# Nanobody replacements against a bacterial acyl-CoA thioesterase

The target is a bacterial acyl-CoA thioesterase: MSSAPFEMTVSVLSDDIDEQNHVNNTVYLRWVQEVATAHWQAVASPEAQNNIGWVVLRHEIDYKTPAAVGDQILLRTWVGKATRLTFERFTEIRRHRDGQLLSKARTLWCPINAQTSRPTRVSVEVRAQFST

The starting nanobody, numbered sequentially along its chain: QVQLVETGGGSVQAGDSLTLSCAASERIEGMTAVGWYRQVPGKEREPVAALFIASGATNYADSVEGRFTISRDNAKNTMYLRMSSLKPEDTAVYYCAAWVMEGGNIQKIYWGQGTQVTVSS

Predicted complex (target, then binder):
Amino acid sequence: MSSAPFEMTVSVLSDDIDEQNHVNNTVYLRWVQEVATAHWQAVASPEAQNNIGWVVLRHEIDYKTPAAVGDQILLRTWVGKATRLTFERFTEIRRHRDGQLLSKARTLWCPINAQTSRPTRVSVEVRAQFST
Amino acid sequence: QVQLVETGGGSVQAGDSLTLSCAASERIEGMTAVGWYRQVPGKEREPVAALFIASGATNYADSVEGRFTISRDNAKNTMYLRMSSLKPEDTAVYYCAAWVMEGGNIQKIYWGQGTQVTVSS
């Protein structure tokens, strides 16, 4: 069965803001990667974390409503379909106080052997890390 | 070749405080998060605390929340785990870890060698 979405809250930092007091659009990509890291860290065994690295192959990001200085940001993420070589991840970026969707993303990840950096399969063992 | 080195371990009494330090041998490009894990002999290494560098967000294991604090001194390239109200069950080897996004798209973890913390009742 699928697991519940993983959630993490972050604050907008002064370094995230452009001259118009809006979050720079590249920061949304950073948040997508941070919550993915946090999710893996929360669900994967330490052994899996030591042995499996991940390569981003593709980000698809929709920018809906800008975040601004002073916003608290709710990140929600969950995994989707796996192929032999890729694992799909979805991320929603919302303003915490009112739930407004600010951005959403779809990311394709490929597992790698952490020591050799060679691509590996999305094996039963890899998929099992997310089935909590 | 980046190396993480933990210091500050030792033997203390229940109720005491102890601060662990973790220093990198050189600056780590692309570091996205740092954390502490611990391992009791015969058991799996378990997460204790994590700090996400850009966001400042933190996570703690339920067993240590309210007692342990992770922090980082960017200027010194050092992270810390302040442990207060220590209990005998906190006895373990403590490992620091750094999560990196190499080249902007390759996620890996680096581990330290571990430092022993022993809490006597």

All structures and binding effects here come from computation, not from measurement.

## Q107I

Q: In CDR3, binder Q107 packs against and hydrogen-bonds to target T37, while its backbone pairs with that of target W54. What does isoleucine do here?

A: Predicted binding is about the same, so the starting design remains the template for the next variant. I107 keeps the backbone bond and trades T37 for packing on target W109, which may offset the loss.

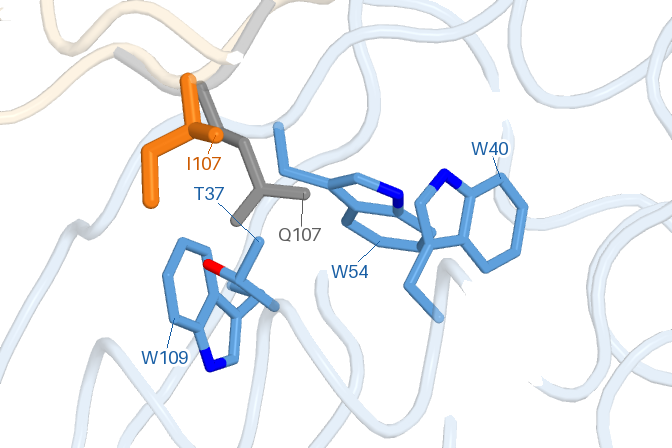
Q107I, with the old side chain in gray, the new one in orange, and target T37, W40, W54 and W109 in blue. The close-ups each come from a single predicted structure, whose polar contacts are dashed; only those that persist from model to model count as bonds in the text.

## S55R

Q: Binder S55, in CDR2, rests against target V10. How does arginine compare?

A: Predicted binding is weaker, and serine stays. R55 still touches V10, but binder F52 loses its packing on target T37, suggesting that the long side chain disturbs its neighbor.

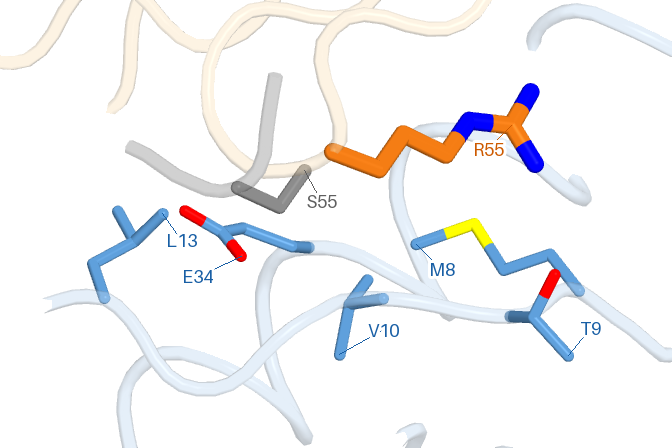
S55R beside target M8, T9, V10, L13 and E34.

## A50S

Q: Binder A50, in CDR2, only grazes target Q41. What follows when serine adds a hydroxyl?

A: Predicted binding is much stronger, and this variant becomes the template. S50 itself still hardly reaches Q41. However, binder F52 now packs on Q41 and binder W99 hydrogen-bonds to target Q49, while binder M101 eases off target Q33. The benefit is probably indirect, through better seating of the aromatic residues.

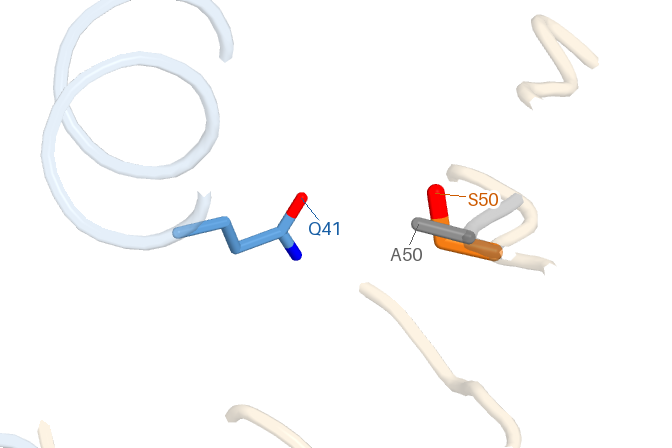
A50S near target Q41.

## M101Q

Q: Binder M101, in CDR3, now just brushes target Q33, V56 and W109. What happens with polar glutamine?

A: The replacement weakens predicted binding and is dropped. Q101 brushes only Q33. Binder N59 gains packing on target M8, but binder Y37, F52 and I106 lose theirs on target P46, Q41 and V55, respectively. Methionine may help position the loop despite its light contacts.

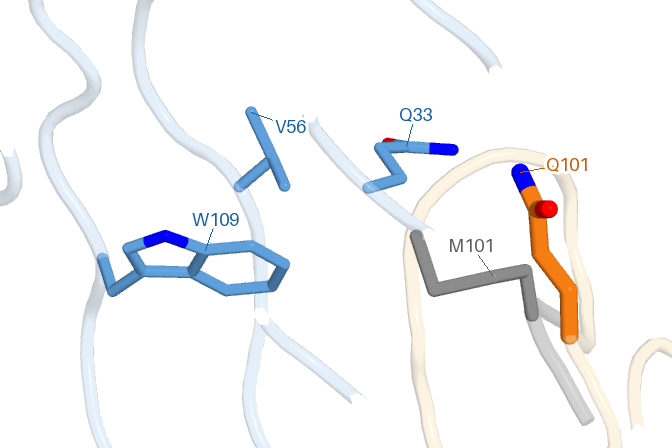
M101Q with target Q33, V56 and W109.

## S55R with S50 present

Q: In this template, binder S55 touches target V10 and hydrogen-bonds to target E34 through both side chain and backbone. How does arginine fare in this setting?

A: Predicted binding is much weaker, so the template stands. R55 forms a salt bridge with E34 and packs on target M8 and V10, and CDR3 adds contacts too. Yet binder F52 loses its packing on target M8, E34 and T37, a cost that appears to outweigh the charge pairing.

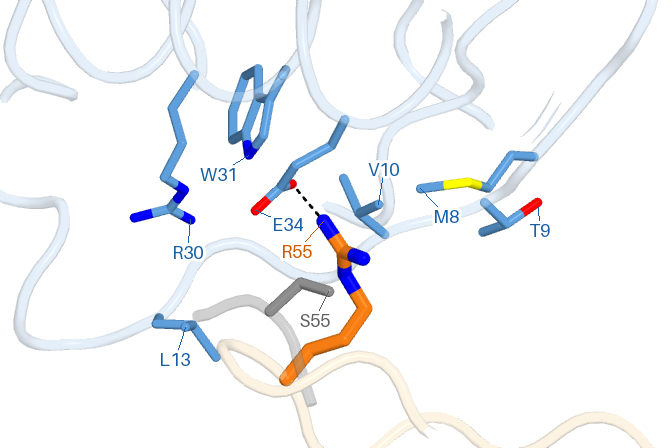
S55R among target M8, V10, R30, W31 and E34.

## I109Y

Q: Binder I109, in CDR3, lies against target Q49. What is the effect of a larger, aromatic tyrosine?

A: This variant has weaker predicted binding and is set aside. Y109 still packs on Q49, but binder W99 loses its hydrogen bond to that residue. Binder Y37 and F52 also lose some packing, although binder M101 regains target Q33. The ring may crowd this part of the interface.

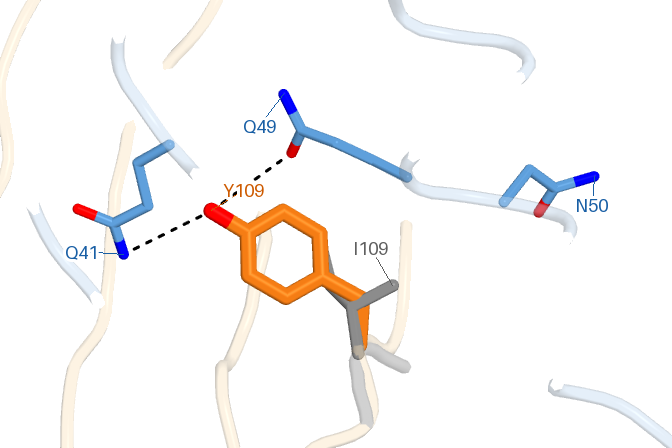
I109Y beside target Q41, Q49 and N50.

## S55T

Q: Binder S55 contacts target V10 and hydrogen-bonds to target E34. What happens with threonine, which keeps the hydroxyl and adds a methyl group?

A: Much weaker predicted binding results, and serine is retained. T55 touches V10 but makes neither bond to E34. Even a small branch seems hard to fit into the geometry that serine adopts.

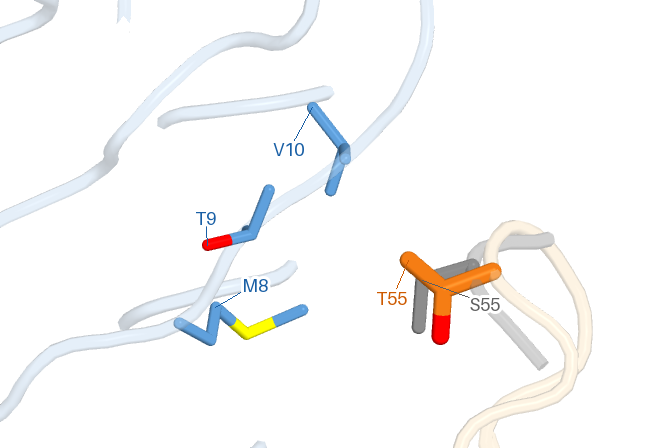
S55T near target M8, T9 and V10, with the old binder laid onto the new pose.

## I106R

Q: In CDR3, binder I106 sits against target V55. What does a charged arginine change?

A: Predicted binding hardly moves, and the template keeps isoleucine. R106 packs on target V55 and I112, so the hydrocarbon part of its side chain plausibly does the same job.

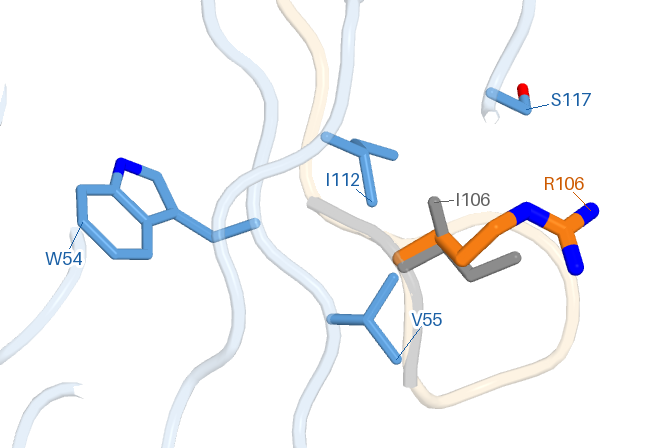
I106R with target W54, V55, I112 and S117.

## I106F

Q: What if binder I106, with its contact to target V55, becomes phenylalanine instead?

A: Predicted binding is again similar, and the replacement is not kept. The ring spreads over target G53, W54, V55 and I112, and binder M101 packs on target Q33. Meanwhile, binder K108 loses its hydrogen bonds to target A114 and S117. Gains and losses may cancel.

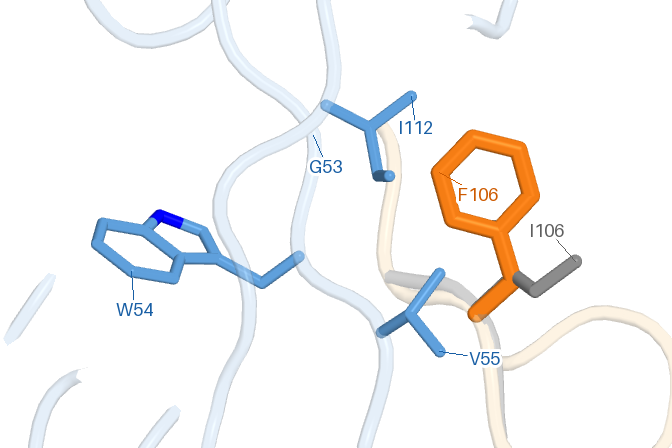
I106F beside target G53, W54, V55 and I112.

## I109S

Q: Binder I109 offers a nonpolar surface to target Q49. How does a small, polar serine compare?

A: Predicted binding is stronger, and I109S joins A50S in the template. S109 hydrogen-bonds to the backbone of Q49, and binder W111 gains packing on that residue, though binder S55 loses its backbone bond to target E34. Serine probably suits this polar patch while leaving room that isoleucine and tyrosine do not.

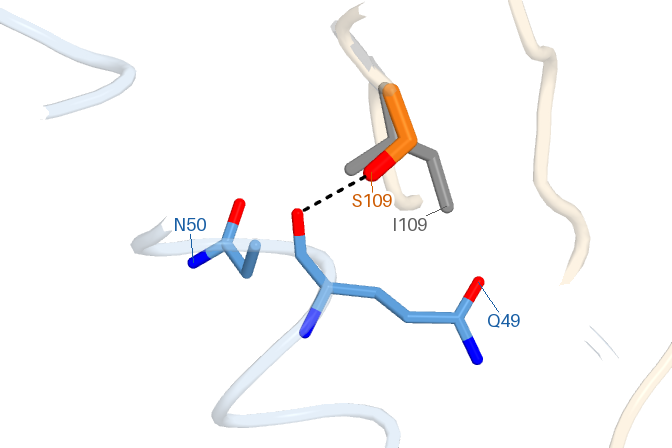
I109S near target Q49 and N50.

## A54F

Q: Binder A54, in CDR2, touches target R30. What comes of exchanging it for phenylalanine?

A: There is little change in predicted binding, so alanine stays. F54 packs on target V27, R30 and W31, and the backbones of binder F54 and S55 both bond to target E34. The contacts do not explain why these additions bring no gain.

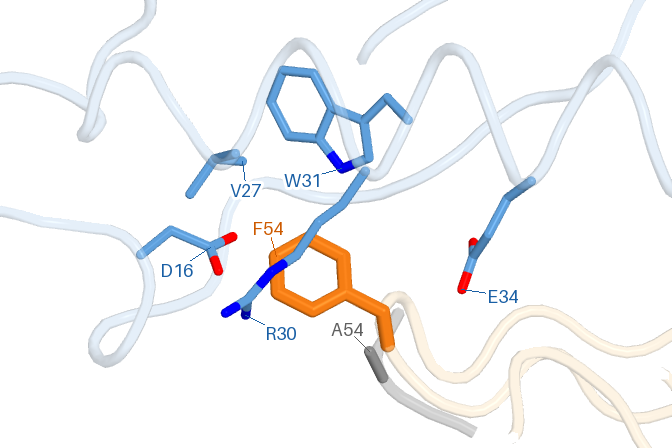
A54F among target D16, V27, R30, W31 and E34.

## M101T

Q: In the current template, binder M101 packs against target Q33 and W109. What does the shorter, branched threonine do?

A: It makes predicted binding weaker and is not carried forward. T101 has no consistent target contact. Binder S50 and Q107 gain hydrogen bonds, but binder F52 and I106 lose their packing on target Q41 and V55, as they do with glutamine. Both variants suggest that a long, nonpolar side chain supports the surrounding interface.

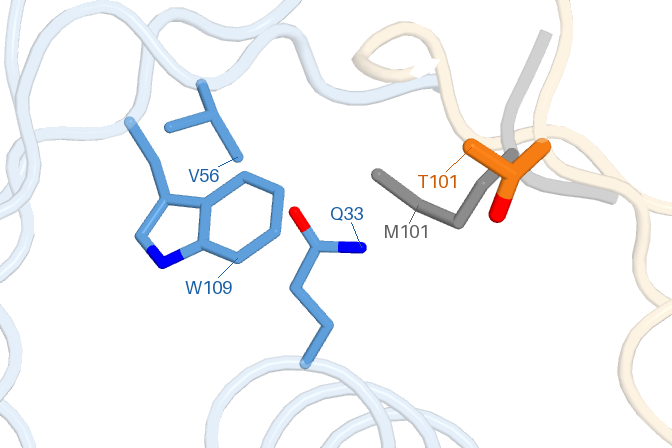
M101T with target Q33, V56 and W109.

## F52N

Q: Binder F52, in CDR2, lies across target M8, E34, T37, A38 and Q41. How does asparagine perform there?

A: Predicted binding becomes far weaker, and phenylalanine remains. N52 merely skims E34. Binder S55 loses target V10 and E34, and binder W99 loses T37, although binder Q107 picks it up. The ring likely both covers the target helix and holds its neighbors in place.

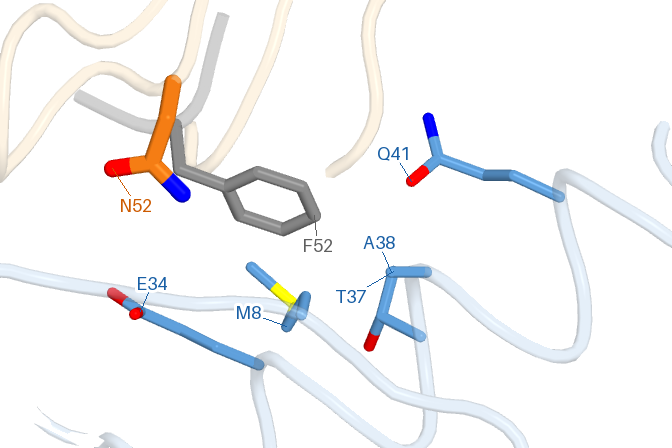
F52N beside target M8, E34, T37, A38 and Q41.

## S55R with S50 and S109 present

Q: Binder S55 now touches target V10 and bonds to target E34 through its side chain alone. What does arginine do on this template?

A: Predicted binding is much weaker, and the template is unchanged. R55 reaches target V10 and L13 and forms a salt bridge with E34, but binder F52 again loses target M8, E34 and T37. Disturbed F52 packing accompanies every S55R variant and is the likely cause.

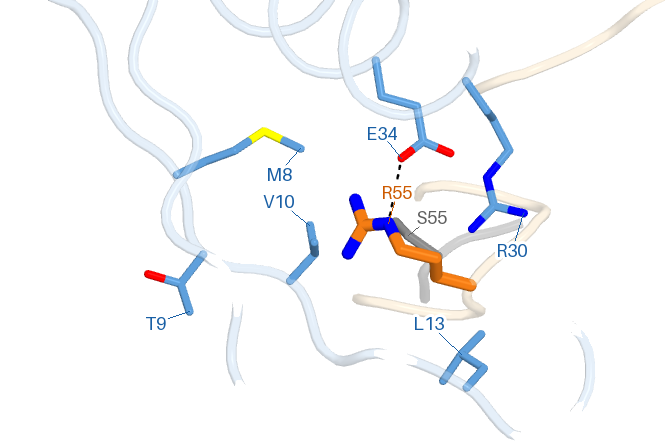
S55R among target M8, V10, L13, R30 and E34.

## A57S

Q: Binder A57, in CDR2, makes only glancing contact with target M8, T9 and V10. What does serine change?

A: Predicted binding stays about level, and alanine is kept. S57 hydrogen-bonds to the backbone of T9, perhaps gaining only enough to repay the hydroxyl's lost contact with water.

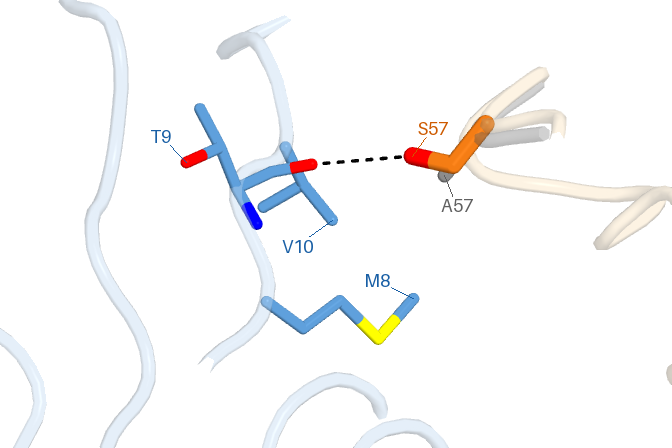
A57S near target M8, T9 and V10.

## The resulting design

The best design carries A50S and I109S, and its predicted binding is much stronger than that of the starting nanobody.

Its sequence is: QVQLVETGGGSVQAGDSLTLSCAASERIEGMTAVGWYRQVPGKEREPVASLFIASGATNYADSVEGRFTISRDNAKNTMYLRMSSLKPEDTAVYYCAAWVMEGGNIQKSYWGQGTQVTVSS

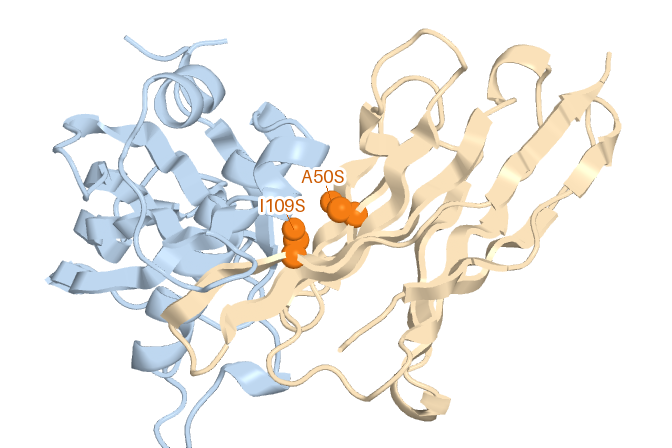
The final complex, with the target in pale blue, the binder in pale orange, and the A50S and I109S side chains as orange spheres.

## What this target wants from a binder

The predictions favor aromatic side chains at binder positions 52 and 99, covering the target helix around T37 and Q41. In CDR3, binder N105 and Q107 pair backbone to backbone with target V56 and W54, while binder position 101 does best with long, nonpolar methionine. Binder framework residues Y37, R45 and W111 meet the target patch formed by P46, Q49 and N50. The roles of W99, N105 and the framework rest on modelled contacts alone.

Serine is favored at binder position 50, apparently for its effect on neighbors, at 55 for a close fit by target V10 and E34, and at 109 for a bond to the backbone of target Q49. Binder positions 54, 57, 106 and 107 tolerate the replacements tried, without clear gain.

The predictions argue against enlarging binder S55, placing tyrosine at 109, or exchanging F52 or M101 for the polar residues tried. Above all, they favor preserving the packing of F52, even over a new salt bridge.